# Mutating a minibinder against an acyl carrier protein

Our target was an acyl carrier protein from Selenomonadaceae: MNDVRNAILQMLSDLHDDIPGDVSMNLLDGGYIDSFDIANLVPEIEACFHIEIPPEAVIPENFLSVDSMAMMVQKLQKEK

We began with this minibinder: PPDAPLEKKEWTKLVAEIKKIVTESGDMKAVRKLYKRYGKNVENILSIIVTFPKDSVPPDTIEGIKEVLADYRAQ

Folding the sequences together gives this model.
């Protein structure tokens, strides 16, 4: 889990230099990331973790925070 | 085929092009032209834009995007 969270946090930090290090922080409602950031994160996450993110999983619930994204990744890894 | 998944570099360029259109001109003819060329790739990007909260895309443009999505999904 920490490796997944750290990788996601690094991807976000590469997009923006003001990303909070708190993995539970709500990044969407806090305004730290937007829909265009999400669009670019999807293929990064897919490549990094060797998964496919189905369109139905690209919802705000799965992208609220680093923790939310990490939980989505773990679920998709188990379903492979 | 236009629906083939784009490589990451091409995907990133497409996202940037769509962002410029929807945040600046709001020109839905330009969006529809990209949809014709890139198919499902544009559909996925537009779906993300209307699904997630945003503060930089004008409300009228959001409605235009929804109309584009509805038109192509009905085919």
């Amino acid at each position: 889990m920490n490796d997944v969270r750290n990788a996601i946090l690094q991807m976000l930090s590469d997009l923006h230099d003001d990303i909070p290090g708190d993995v539970s922080m709500n990044l969407l409602d806090g305004g730290y990331i937007d829909s265009f950031d999400i669009a670019n994160l999807v293929p990064e996450i897919e490549a990094c973790f060797h998964i496919e993110i189905p369109p139905e999983a690209v919802i705000p619930e799965n992208f609220l925070s680093v923790d939310s994204m990490a939980m989505m990744v773990q679920k998709l890894q188990k379903e492979k | 085929p236009p629906d083939a998944p784009l490589e990451k570099k091409e995907w990133t360029k497409l996202v940037a092009e769509i962002k410029k259109i929807v945040t600046e001109s709001g020109d839905m003819k330009a969006v529809r032209k990209l949809y014709k060329r890139y198919g499902k790739n544009v559909e996925n990007i537009l779906s993300i834009i209307v699904t997630f909260p945003k503060d930089s895309v004008p409300p009228d443009t959001i409605e235009g995007i929804k109309e584009v999505l509805a038109d192509y999904r009905a085919q």

All structures and binding effects here came from computation, and none was measured.

Step 1. The mutation N44R replaced an asparagine in the binder's third helix that had no lasting contact with the target. Predicted affinity improved over the starting design. The arginine formed a salt bridge with target E46 and a hydrogen bond to the backbone of target I53, probably because it had the reach and positive charge that asparagine lacked. Binder K54 also settled against target D34. This variant became the running best.

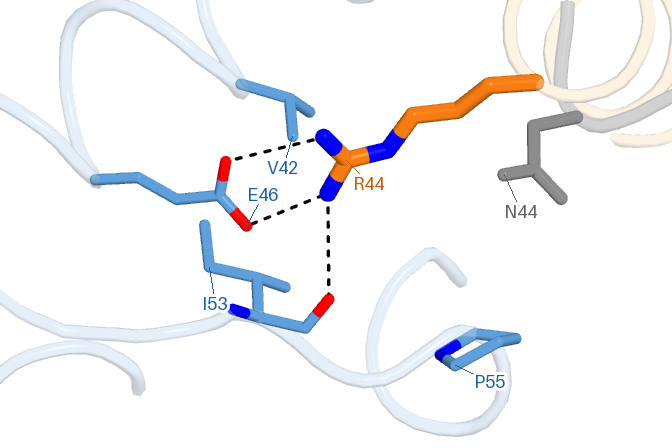
N44R beside target V42, E46, I53 and P55, with the old side chain in gray, the new one in orange and target residues in blue. Each close-up shows one of several predicted models, with close polar atoms joined by dashes; the text counts only contacts that most of the models share.

Step 2. Next came V15F and V57M together. Binder V15, in the first helix, lay against target F36, A39 and N40, while V57, in a binder loop, touched target F36. In silico, affinity fell far below the running best, and both were dropped. The new residues touched the same partners as the old, so the contacts did not explain the loss. Crowding by either larger side chain was a possibility.

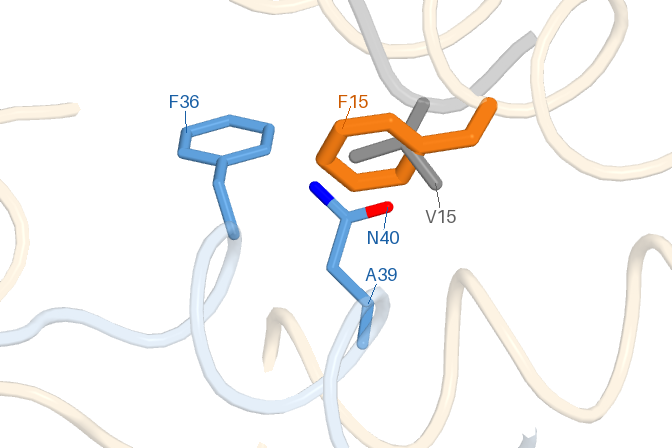
V15F with target F36, A39 and N40.

Step 3. This step paired V15L with I49T. Binder V15 touched target F36, A39 and N40, and binder I49, in the third helix, leaned on the same F36. The prediction was weaker binding, and neither was kept. Leucine held on to A39 and N40 but lost F36, while threonine only grazed target S35 and F36. Poorer nonpolar cover for that aromatic ring was a likely cause, though the mutations were not separated.

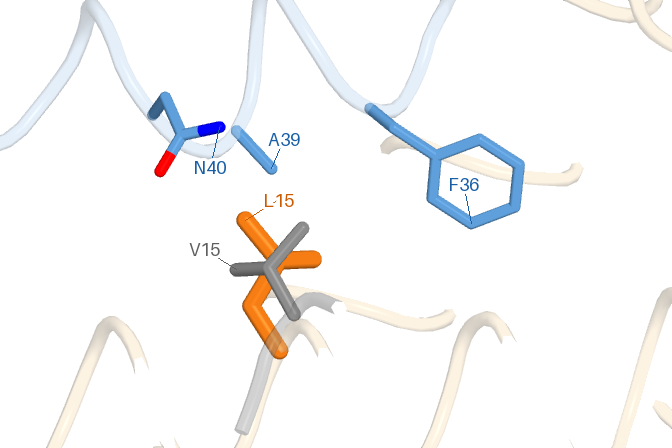
V15L with target F36, A39 and N40.

Step 4. W11R replaced a first-helix tryptophan that rested on target P43 and hydrogen-bonded to the backbone of target A39. Upon this mutation, the complex was predicted to form about as readily, and W11 stayed. Arginine kept P43 and exchanged the hydrogen bond for a salt bridge with target E44. Binder I45 also met target A39, while binder K54 lost a hydrogen bond to the backbone of target L28. The gains and losses may have cancelled.

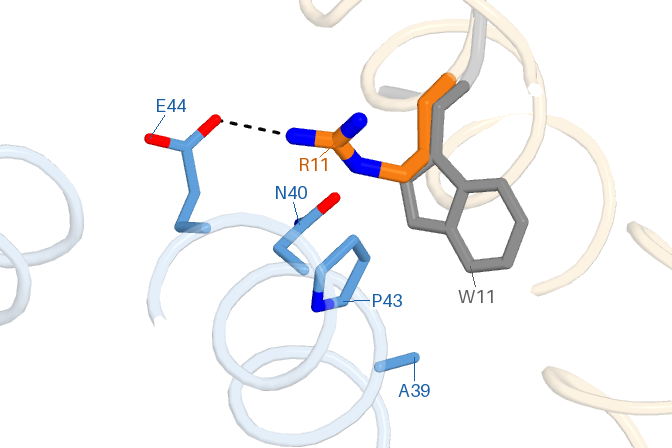
W11R with target A39, N40, P43 and E44.

Step 5. Here V42A came with K54N. Binder V42, in the third helix, had no regular partner on the target; binder K54, in a loop, touched target D34 and hydrogen-bonded to the backbone of target L28. The pair was worth a look, because it improved predicted binding, and both were carried forward. Alanine likewise stayed out of contact, but asparagine hydrogen-bonded to target S35 and lay against target S35 and F36. A short amide may have suited the serine's surroundings, although neither mutation was tested alone.

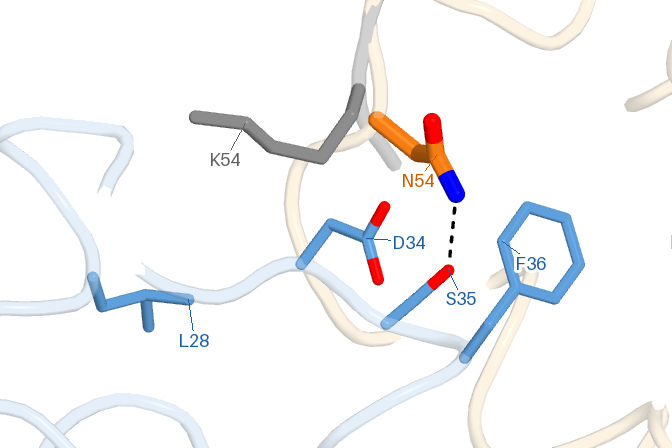
K54N with target L28, D34, S35 and F36.

Step 6. F52S changed a binder loop residue whose ring nestled among target L28, S35, I38, V58, I59, P60 and F63. In this variant, the modelled interaction was greatly weakened, so F52 remained. Serine reached only S35. Nearby, binder I48 traded target S35 for target V42, and binder P53 met target P60. A small polar side chain presumably left this mostly hydrophobic pocket unfilled.

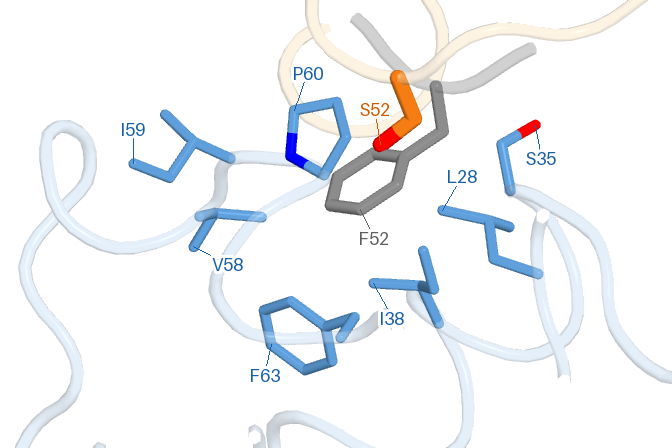
F52S with target L28, S35, I38, V58, I59, P60 and F63.

Step 7. R44K and F52I were made together. Binder R44 had engaged target E46 and the backbone of target I53, while binder F52 occupied the pocket we just saw. Predicted affinity declined from the running best, and the pair was set aside. Lysine kept the salt bridge without the hydrogen bond, and isoleucine kept every pocket partner except target F63. Binder P53 gained target P60, and binder I48 lost target S35. Either mutation could have been responsible.

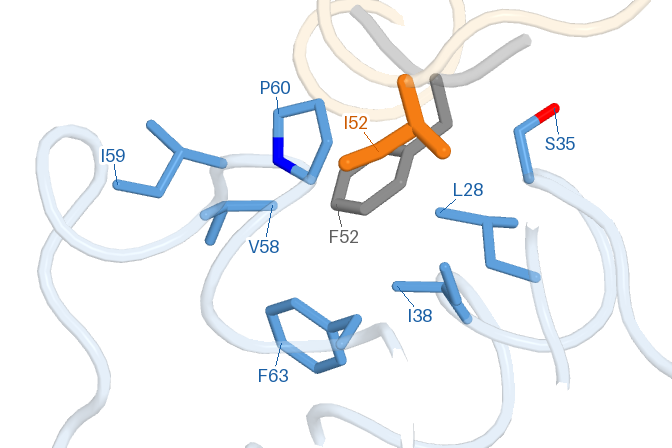
F52I with target L28, S35, I38, V58, I59, P60 and F63.

Step 8. K19A shortened a first-helix residue that lay against target F36. In silico, affinity was on par with the running best, which kept its lysine. Alanine still touched F36, although binder V57 no longer did. This suggested that the long chain and charge of lysine added little here.

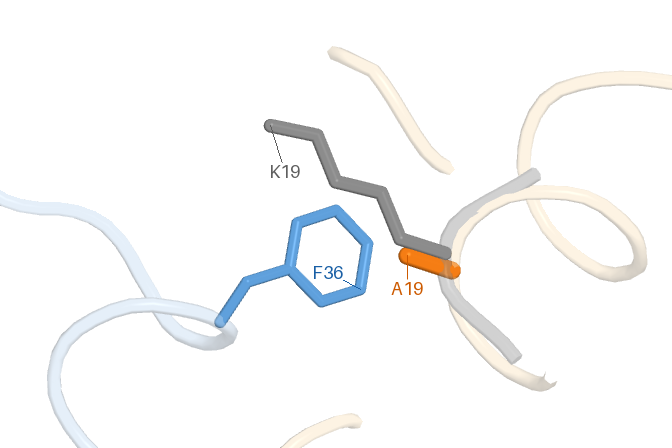
K19A with target F36.

Step 9. I49Q put a polar side chain where the binder's isoleucine had leaned on target F36. On this prediction, binding was essentially no different, and I49 stayed. Glutamine touched target S35 and F36 and made hydrogen bonds to S35, including its backbone, while binder I45 met target A39. The new bonds may only have repaid the cost of taking an amide out of water.

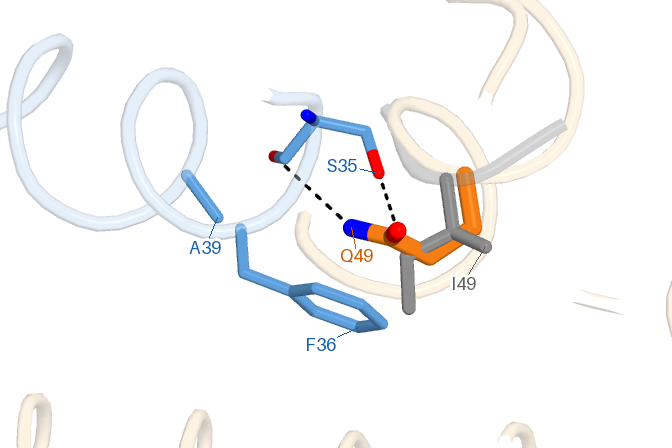
I49Q with target S35, F36 and A39.

Step 10. F52L brought us back to the binder's ring in the pocket lined by target L28, S35, I38, V58, I59, P60 and F63. Upon this mutation, the complex was predicted to form less readily, and leucine was rejected. It touched I38, V58, I59 and P60 but missed L28, S35 and F63, while binder P53 picked up target P60. Being hydrophobic was apparently not enough; shape seemed to matter too.

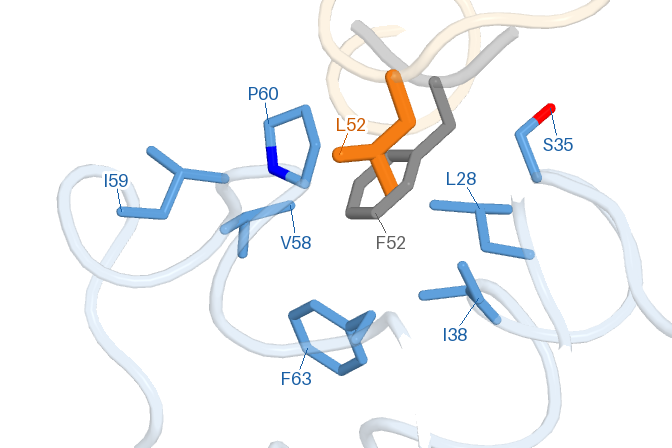
F52L with target L28, S35, I38, V58, I59, P60 and F63.

Step 11. R73D reversed a charge in the binder's fourth helix, where arginine had no sustained contact with the target. It deserved a look, because it impaired predicted binding, and it was not kept. Aspartate found no partner either, so direct contacts offered no explanation. Long-range repulsion from the target's acidic residues, or an effect on the binder's own fold, could only be guessed at.

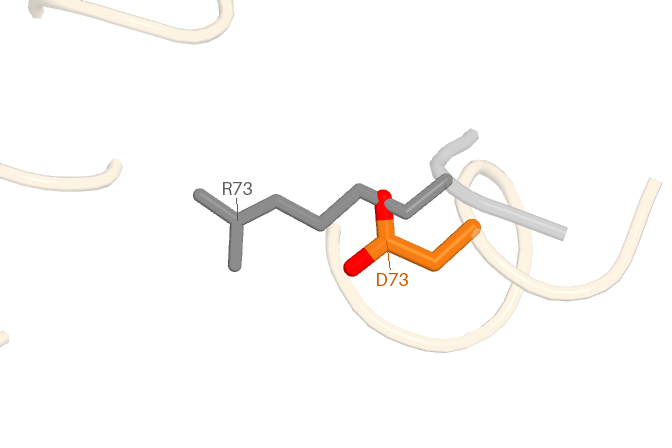
R73D, with no target residue near enough to be drawn.

Step 12. P1S replaced the proline at the binder's amino terminus, a loop position without any settled target contact. In this variant, the modelled interaction was strengthened, and P1S joined the running best. Serine did not engage the target either, leaving the gain unexplained by the interface.

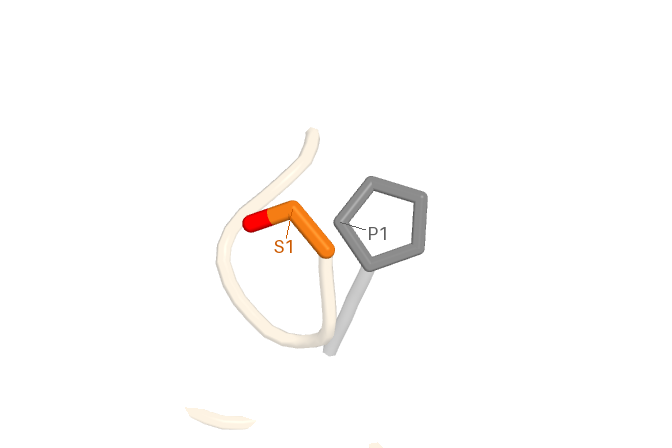
P1S, with no target residue near enough to be drawn.

Step 13. W11R returned, now in a binder that also carried P1S, V42A and K54N. The tryptophan still touched target P43 and bonded to the backbone of target A39. Predicted affinity showed no real departure from the running best, which stood. Once again arginine kept P43 and formed a salt bridge with target E44, and binder I45 met target A39, plausibly making up for the lost hydrogen bond.

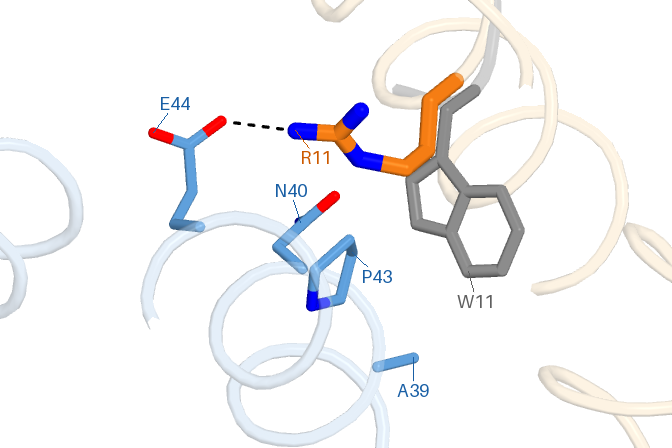
W11R with target A39, N40, P43 and E44.

Step 14. W11Q replaced that same tryptophan, the partner of target A39 and P43. Computed affinity was about level with the running best, and the mutation was not adopted. Glutamine reproduced both the backbone hydrogen bond and the P43 contact, and binder I45 again reached A39. Taken with the arginine results, this suggested that the position did not need a large aromatic ring.

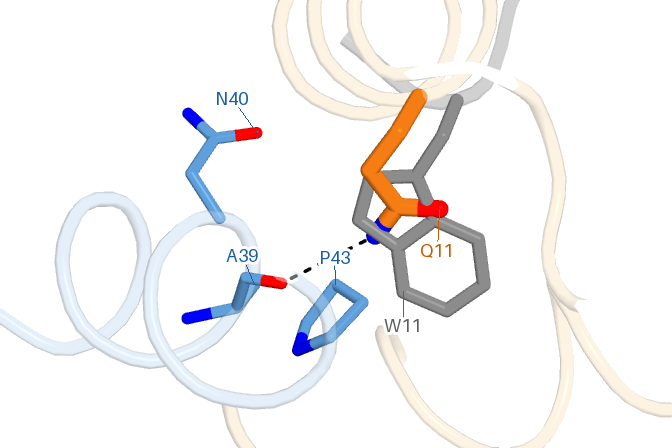
W11Q with target A39, N40 and P43.

Step 15. I48Q altered a third-helix residue seated against target S35, I38, A39 and V58. The prediction was much weaker binding, and I48 was retained. Glutamine hydrogen-bonded to the backbone of A39 and still touched A39 and V58, but it lost S35 and I38. Binder R44 also lost its salt bridge with target E46. A polar group probably fitted this largely nonpolar patch badly and unsettled its neighbour.

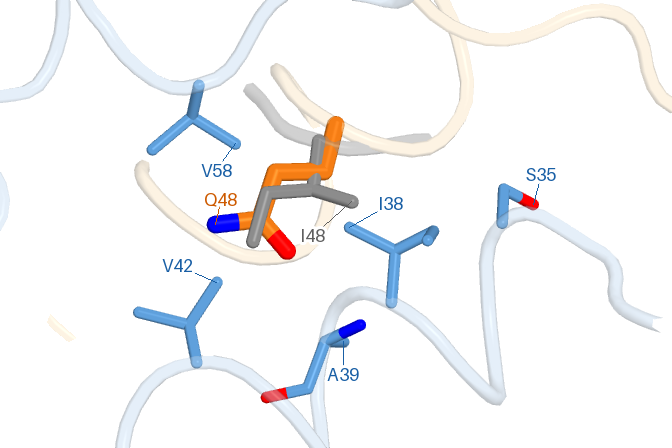
I48Q with target S35, I38, A39, V42 and V58.

Step 16. T12I changed a first-helix threonine that only brushed target N40. With this mutation, the complex was expected to form about as readily, and the running best stood. Isoleucine came into no firmer contact with N40, and binder K8 stopped packing against target E44. Position 12 seemed too peripheral for extra nonpolar surface to help.

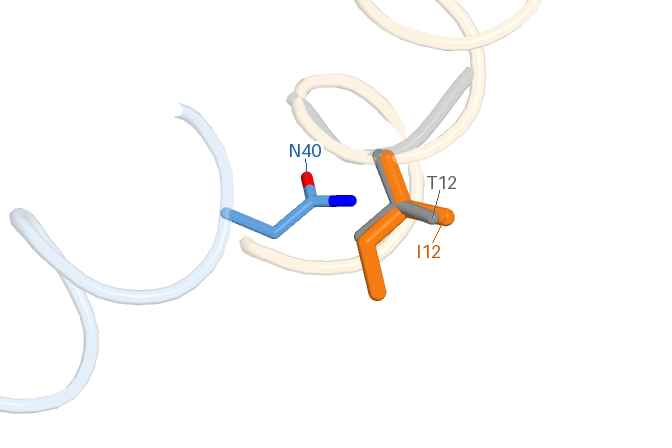
T12I with target N40.

Step 17. K19R and I49L changed two binder residues that both rested on target F36, from the first and third helices. The pair was worth noting, because it left predicted binding about where it was; neither was carried forward. Both new residues kept F36, and leucine also touched target S35. Each preserved the chemistry of its position, which probably accounted for the result.

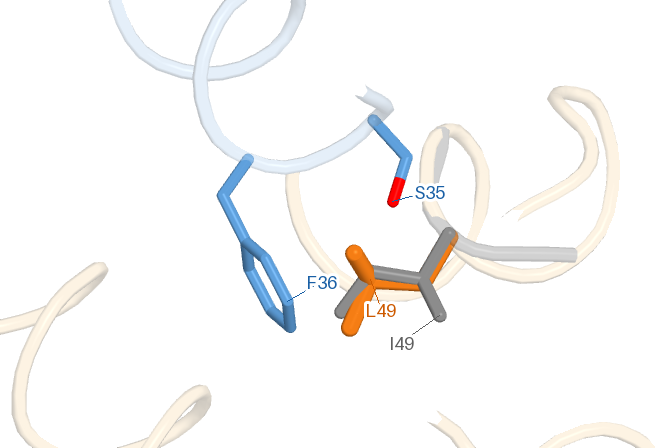
I49L with target S35 and F36.

Step 18. F52I was now made alone, replacing the binder's ring among target L28, S35, I38, V58, I59, P60 and F63. In this variant, the modelled interaction was roughly preserved, and F52 stayed. Isoleucine lost V58 and F63, while binder P53 gained target P60. Unlike leucine or serine, it still spanned the pocket from L28 and S35 to P60, perhaps explaining why it was tolerated. That pointed to R44K, alone or in combination, for the decline in step 7, although that binder also lacked P1S.

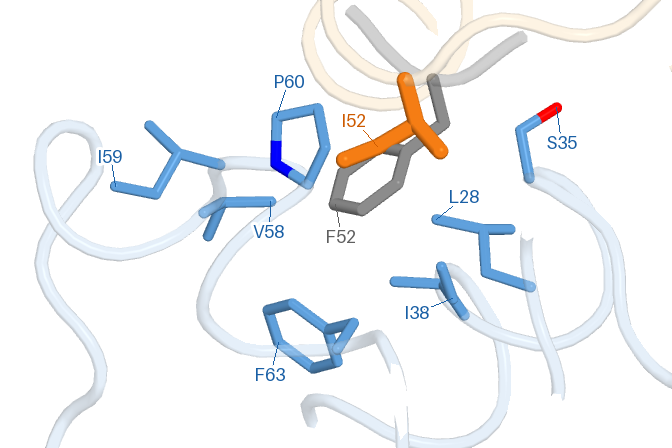
F52I with target L28, S35, I38, V58, I59, P60 and F63.

The best design overall emerged at step 12 and carried P1S, V42A, N44R and K54N. It was predicted to bind far better than the starting design, and its interface was modelled with confidence.

Its sequence was: SPDAPLEKKEWTKLVAEIKKIVTESGDMKAVRKLYKRYGKNAERILSIIVTFPNDSVPPDTIEGIKEVLADYRAQ

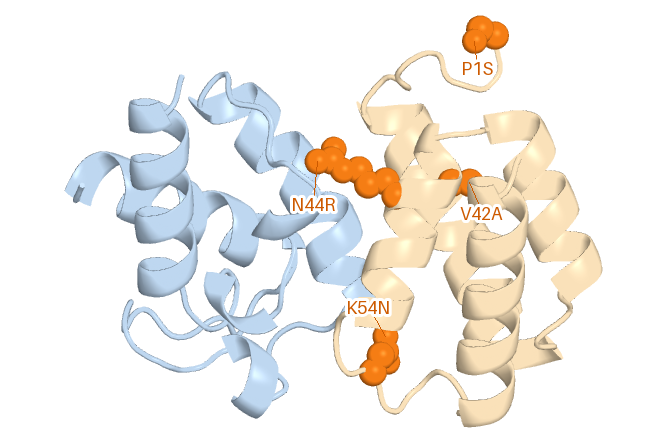
The whole final complex, with the target in pale blue, the binder in pale orange and the side chains that differ from the start as orange spheres.

So what did this target want from a binder? Above all, the predictions favored two hydrophobic anchors: isoleucine at binder position 48, against target I38, A39 and V58, and phenylalanine at 52, in the pocket around target L28, I38, I59 and F63. Isoleucine alone could stand in at 52, whereas leucine fell short. Beside these, they favored arginine at 44, reaching both target E46 and the backbone of target I53. Asparagine at 54, bonded to target S35, was favored in company with alanine at 42, and serine at 1 helped for no visible reason.

Binder V15, K19, V22, T23, I49 and V57 surrounded target F36, while binder K8 paired with target E44. Positions 11, 12, 19 and 49 accepted some substitutions without predicted gain. The predictions argued against polar replacements at either anchor, even one that added a hydrogen bond, and against aspartate at 73. They also favored keeping the compact valine at 15, with the caution that larger residues there were only ever tried alongside a second mutation.